# Designing a minibinder for a Larkinella soli response regulator

The target is a response regulator transcription factor from Larkinella soli, possibly just one domain of it.

Target sequence: MTPYVLYIEDDLLQQRMCRNFLEKAGYSVQVAHTLRMADLLFCEQRPELILADLTLPDATGPEIVQSLRQRYDGQVPILVIADDLAPFRKDGTTTLADGSLEKPFTAAELTNRMQVLIEEVPQAMPVN

Starting binder: MVRDFAPLIEFVKDYKGNTKDVVTYLYRMFKKASPEEREFMLKLLKKLPKIYEKFIEYYKKEN

Here is the predicted structure of the unmutated complex.
Amino acid sequence: MTPYVLYIEDDLLQQRMCRNFLEKAGYSVQVAHTLRMADLLFCEQRPELILADLTLPDATGPEIVQSLRQRYDGQVPILVIADDLAPFRKDGTTTLADGSLEKPFTAAELTNRMQVLIEEVPQAMPVN
Amino acid sequence: MVRDFAPLIEFVKDYKGNTKDVVTYLYRMFKKASPEEREFMLKLLKKLPKIYEKFIEYYKKEN
């Protein structure tokens, strides 16, 4: 089963660069340009991780993470990214997320951080 | 520890979009990099003469 990442990003360079890094690392990736599009994609297939840029055209940092938490029930890790994390540490956004990563980053920095979060998310209890 | 910039530079090699955006991203990475990492980045960038030339032009304007 190929691990699926929902990547929320409106910047074309970032979209293509990070998709490239993730696909080469063995992830299946869907890119959403807005928070609203991300919601539609999540309804189609649940991701193993949400990678969310905090600079989106339709929401602020706290709005992004709060909306994702409300919709995805805390079972999907949320990794947030931004050019500068300082204001988002100050307003509490990074505390709401499961992890954060400041741009610019290497492919390894991205994929290693994501792998840690995917491995740390509690798995569903066995039904038997 | 020296981070591996090869995947980024390979992506940049084939990228067909806005060159200024690419150069700006590379510059930001270079500015945060250690001296050893900067040497590594330059070694890779020199293999991409068109991007390298624009990177150096951008660097000179910013410094």

All structures here are predictions, and every verdict on binding comes from scoring their interfaces, not from measurement.

## Helix 2 and the loop around target P104

Trial 1 makes the swap R28N in the starting binder, our first parent sequence. R28, on helix 2, forms a salt bridge with target D83, hydrogen bonds to the backbone of K103 and rests against P104. Computed binding goes down sharply, and the variant has no reliable placement on the target. Asparagine is neutral and much shorter, so it probably cannot replace either the charge pairing or the reach of arginine.

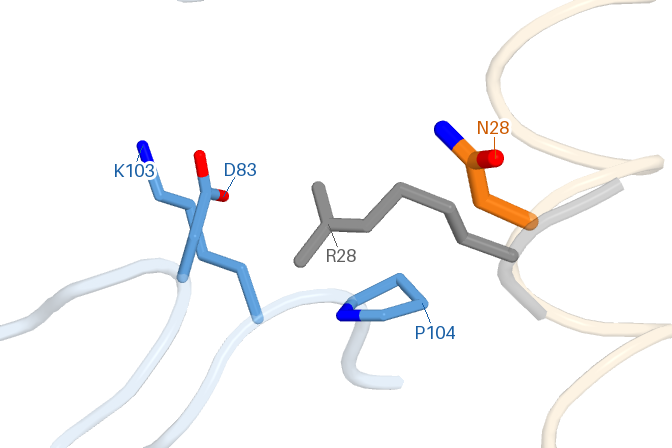
R28N beside target D83, K103 and P104, with the old side chain in gray, the new one in orange and target residues in blue. Each close-up shows one of several predicted models, with close polar atoms joined by dashes; a bond that most other predictions lack is treated as absent in the text.

Trial 2 tests Y25F, one turn earlier on the same helix. The tyrosine lies against target M17 and P104 and hydrogen bonds to the backbone of F105. The swap is predicted to be very harmful, leaving the binding mode uncertain. Phenylalanine keeps the ring and lacks only the hydroxyl, which suggests that the hydrogen bond is central to this position.

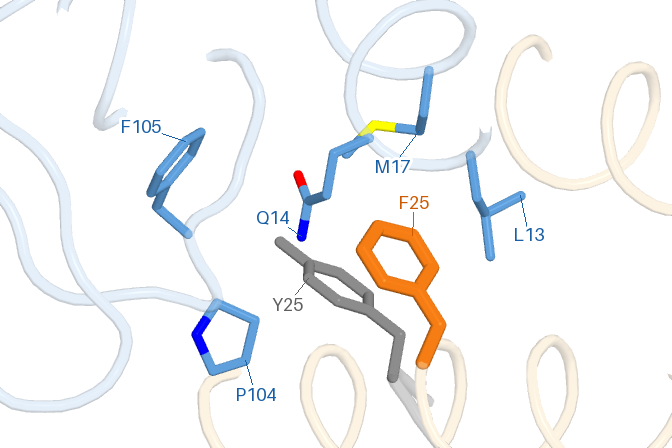
Y25F with target L13, Q14, M17, P104 and F105.

Trial 3 pairs Y25A, at that same tyrosine, with D4H in the binder's opening loop, where D4 only grazes target T106. The pair is far inferior by the score, and no convincing complex emerges. Alanine gives up both ring and hydroxyl, which could be explanation enough, although the effect of D4H cannot be separated out.

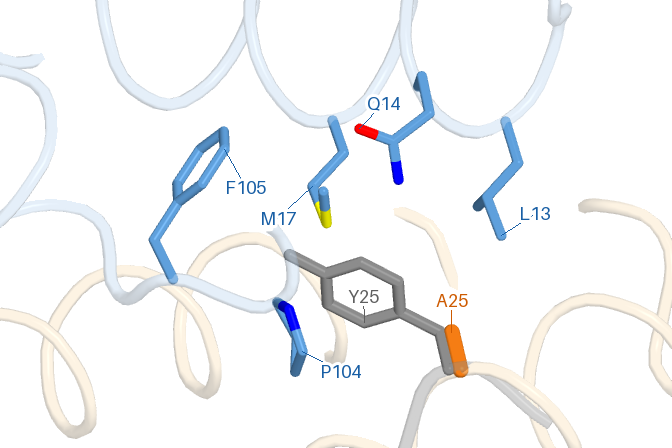
Y25A, overlaid on the parent's pose, with target L13, Q14, M17, P104 and F105.

Trial 4 combines Y25K with F5M on helix 1, where the phenylalanine leans on target T106. Computed binding falls steeply, with no dependable docking. Lysine can donate hydrogen bonds, but its flexible, charged chain seems a poor substitute for a ring between target M17 and P104. F5M may add to the loss.

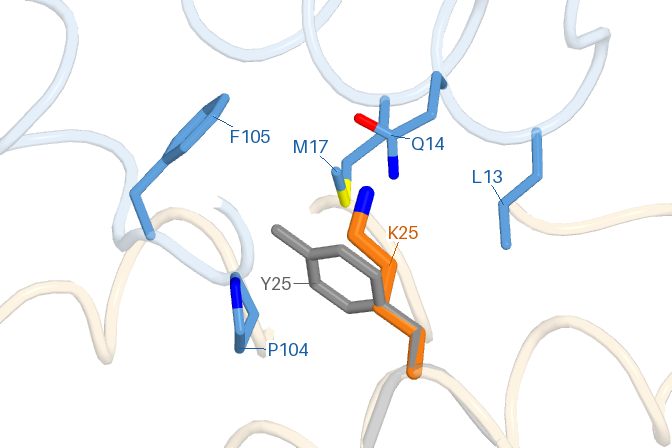
Y25K, overlaid on the parent's pose, with target L13, Q14, M17, P104 and F105.

Trial 5 is R28E, which reverses the charge of the binder residue paired with target D83. This is predicted to be strongly harmful, and the binder finds no clear seat. Glutamate would likely repel D83, and it cannot donate a hydrogen bond to the K103 backbone. Since neutral asparagine also fares badly, losing arginine's interactions may matter even without repulsion.

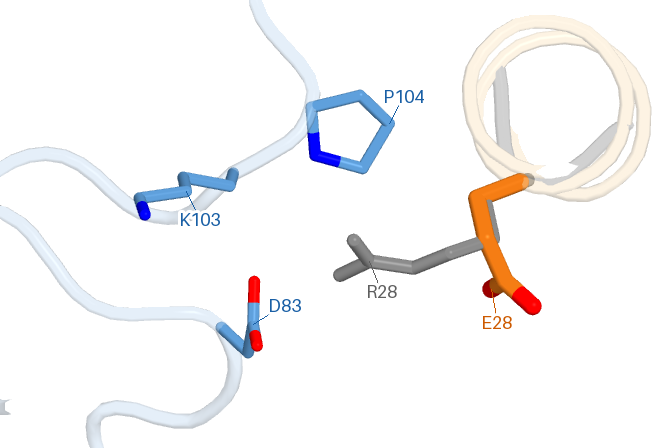
R28E, overlaid on the parent's pose, with target D83, K103 and P104.

## Helix 1 and its neighbors

Trial 6 brings together F11W and M29K. F11, on helix 1, nestles among L13, R16, M17 and N20 of a target helix, while M29, on helix 2, covers target P104, F105 and T106. Computed binding goes down a long way, and the modelled arrangement is unreliable. Tryptophan may be too bulky for its site, and lysine puts a charge on a largely nonpolar contact. Either or both could be responsible.

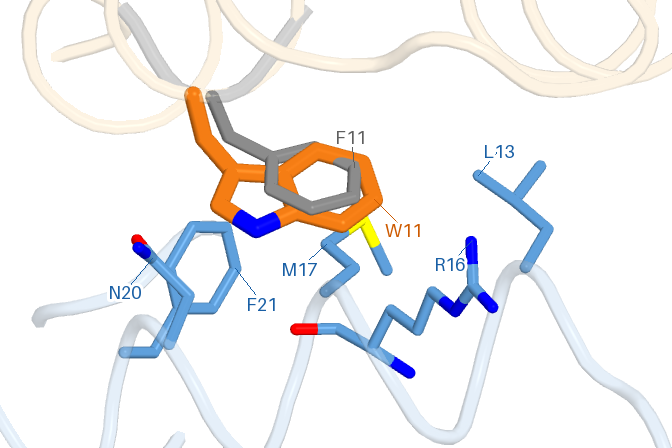
F11W, overlaid on the parent's pose, with target L13, R16, M17, N20 and F21.

Trial 7 tries I9F at a helix 1 position that has no consistent contact with the target. Computed binding goes up, and this variant becomes the parent sequence. F9 stays clear of the target too, so contacts do not explain the gain. The larger side chain might help the binder's own helices hold together.

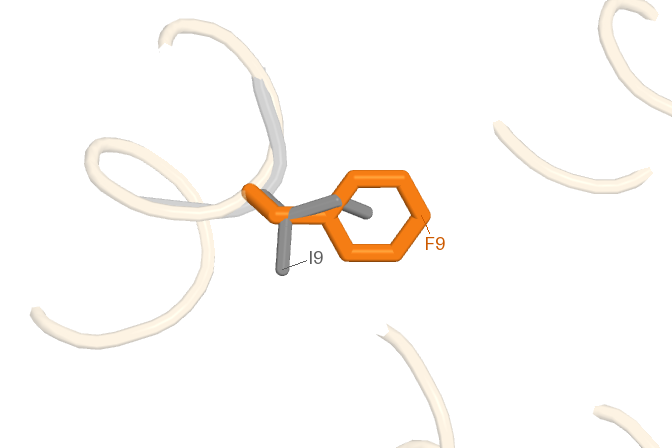
I9F, with no target residue near enough to be drawn.

Trial 8 changes three binder residues: F11Y, V22L and R28V. F11 sits on the target helix around M17, V22 touches target L13, and R28 holds D83 and the K103 backbone. By the score, the result is far inferior, with no trustworthy pose. Valine cannot make arginine's polar contacts, and the earlier single swaps make that a plausible cause. The added hydroxyl at 11 and added bulk at 22 cannot be judged individually.

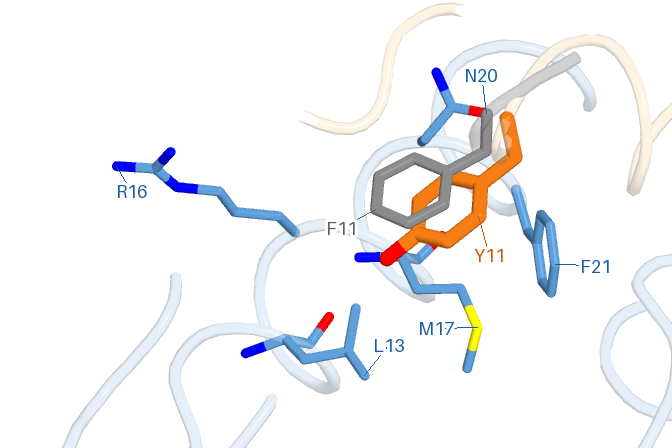
F11Y, overlaid on the parent's pose, with target L13, R16, M17, N20 and F21.

Trial 9 makes F5H alone, replacing the ring that rests on target T106. The swap is predicted to be severely harmful, and the complex is no longer well defined. Histidine is also aromatic, but smaller and more polar. The site seems to prefer a large hydrophobic ring, which would also fit the earlier result involving F5M.

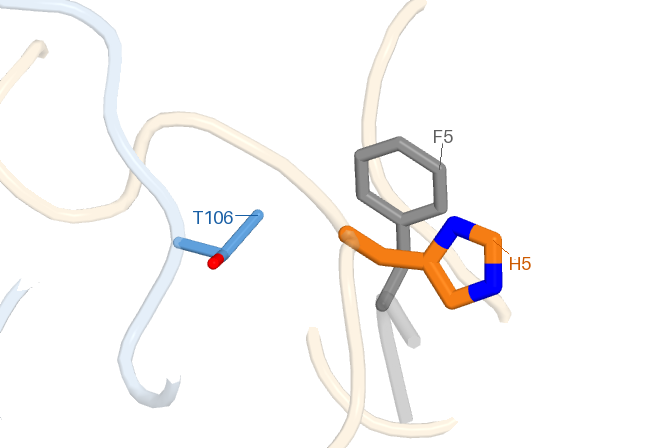
F5H beside target T106.

## Around target L13 and away from the interface

Trial 10 introduces D21A and V22A, side by side on helix 2. D21 only brushes target L13, while V22 sits against it. Together they are predicted to be helpful, and both enter the parent sequence. The roles now switch, with A21 settling against L13 and A22 making only a glancing contact. Removing a charge beside leucine may let the surfaces meet more comfortably, and alanine favors helices, but neither swap is tested alone.

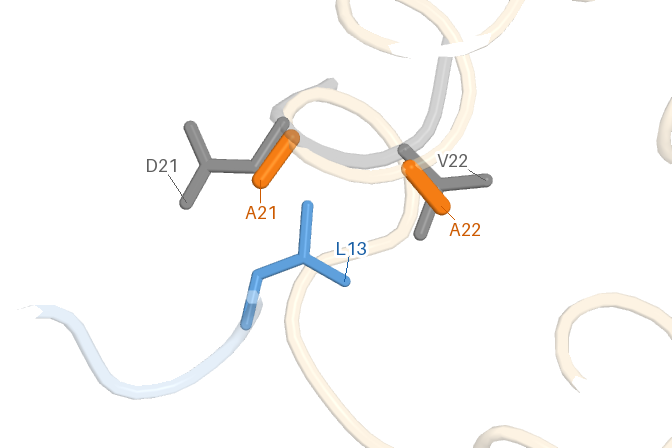
D21A and V22A beside target L13.

Trial 11 follows with A22S, at the alanine that just skims target L13. Computed binding drops heavily, and the binder's position becomes uncertain. So light a contact does not explain such a loss. Valine and alanine both work here, so perhaps the position needs to be nonpolar to support the binder's fold.

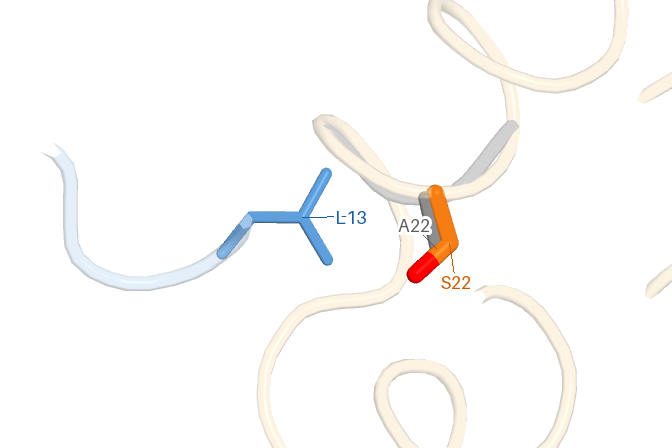
A22S, overlaid on the parent's pose, beside target L13.

Trial 12 makes M1P at the binder's N-terminus, F40I in helix 3 and K50H in helix 4. None of the old residues has a lasting contact with the target. The variant is superior by the score, so all three are carried into the parent sequence. The new residues also stay off the interface, leaving the gain unexplained by contacts and impossible to assign to one swap.

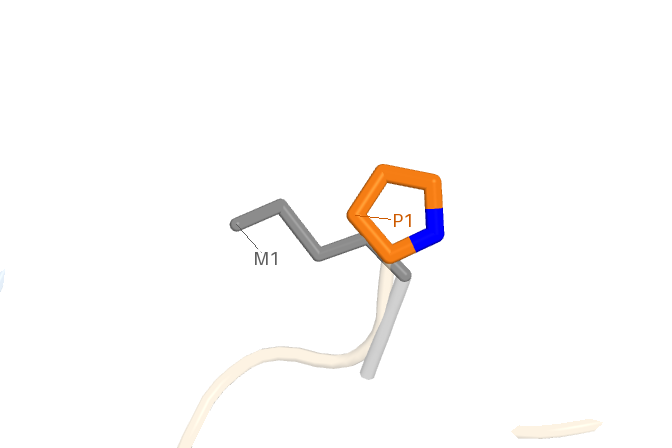
M1P, with no target residue near enough to be drawn.

Trial 13 tests A21S, where the binder's alanine lies against target L13. The swap is predicted to be harmless but offers no clear gain, so the parent sequence keeps alanine. S21 maintains the contact with L13. Unlike position 22, this spot apparently has room for a small polar group.

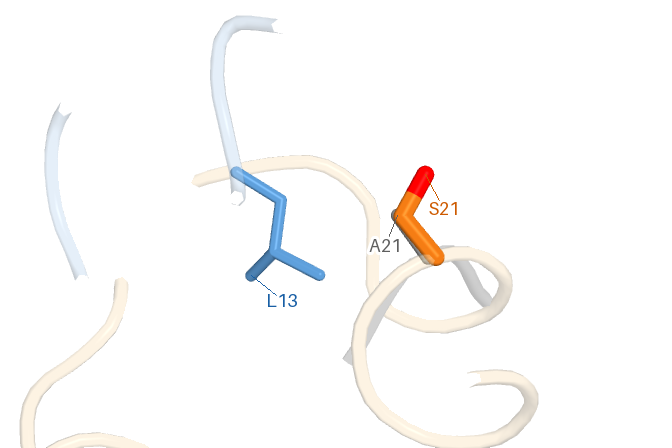
A21S beside target L13.

## The target's loop and helix

Trial 14 shortens a helix 2 side chain with M29A. The methionine spans target P104, F105 and T106. Computed binding goes down. A29 reaches only P104, and binder Y25 loses both its hydrogen bond to the F105 backbone and a contact it makes with target Q14 in the parent sequence. Methionine therefore seems to cover the loop while also helping to keep the tyrosine in position.

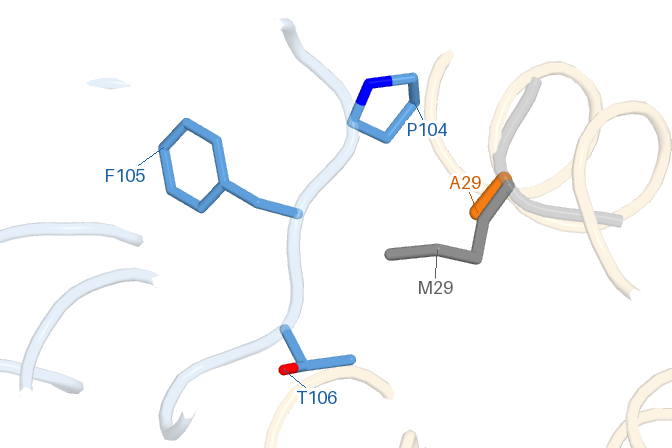
M29A with target P104, F105 and T106.

Trial 15 places Y15E in the loop after the binder's first helix, where tyrosine lies against target L13 and R16. Computed binding stays about level, and the parent sequence retains Y15. E15 still touches L13 and forms a salt bridge with R16, while binder A22 makes fuller contact with L13. These gains may simply offset the loss of the ring.

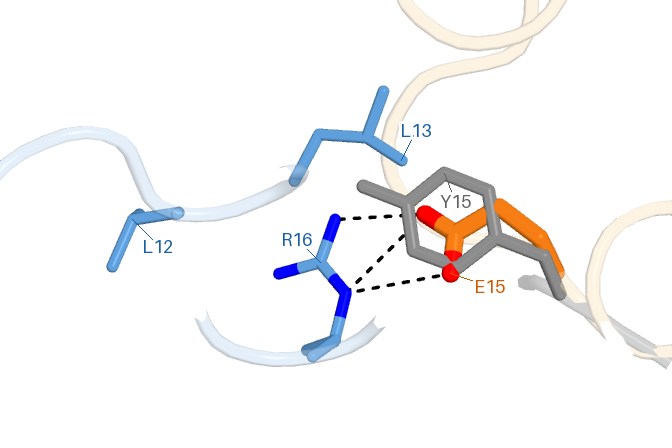
Y15E with target L12, L13 and R16.

Trial 16 combines P7Y, A21D and R28Y. P7, on helix 1, touches target A107, A21 meets target L13, and R28 links D83 with the K103 backbone. The combination is far inferior by the score and yields no credible docking. Tyrosine cannot supply arginine's salt bridge, making R28Y a likely contributor. Aspartate at 21 is compatible with the starting complex, so it is a less likely cause of so large a loss, and the share of P7Y is unknown.

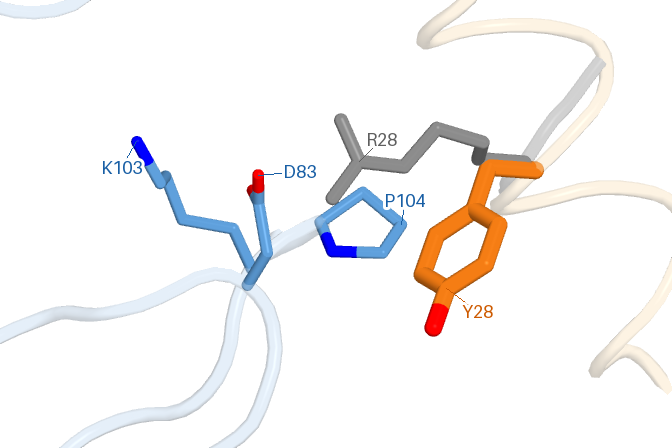
R28Y, overlaid on the parent's pose, with target D83, K103 and P104.

## What this target wants from a binder

The best design comes from trial 12 and carries M1P, I9F, D21A, V22A, F40I and K50H. It is far superior to the start by the score, and its interface is predicted with confidence.

Final binder: PVRDFAPLFEFVKDYKGNTKAAVTYLYRMFKKASPEEREIMLKLLKKLPHIYEKFIEYYKKEN

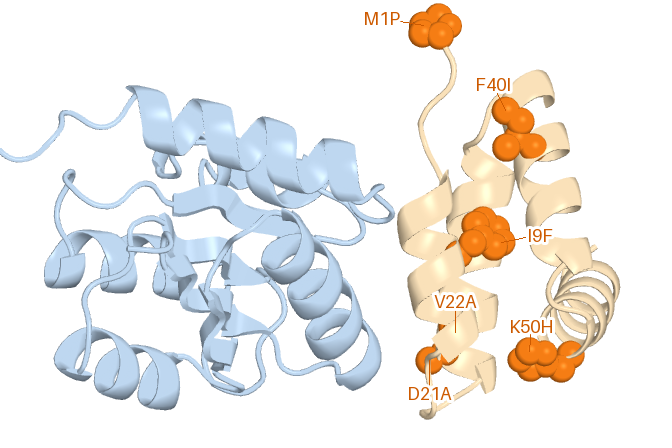
The final complex, with the target in pale blue, the binder in pale orange and side chains that differ from the start as orange spheres.

The predictions favor a binder that grips the target's loop from K103 to T106. That means arginine at 28 to bridge D83 and the K103 backbone, tyrosine at 25 with its hydroxyl available to the F105 backbone, a long nonpolar side chain such as methionine at 29, and phenylalanine at 5 against T106. Binder R3 and K32 add salt bridges to target E109 and E102, though neither is varied.

Against the target helix from L13 to F21, the modelled interface uses binder F11 and L8. Phenylalanine is the cautious choice at 11, since its replacements appear only in combinations. Near target L13, the predictions favor a small, uncharged residue at 21 and a compact, nonpolar one at 22, while position 15 accepts tyrosine or glutamate.

They argue against replacing R28, removing the Y25 hydroxyl, trimming M29, or putting histidine at 5 or serine at 22. With those features preserved, positions outside the interface are worth exploring, as some of the computed gains arise there.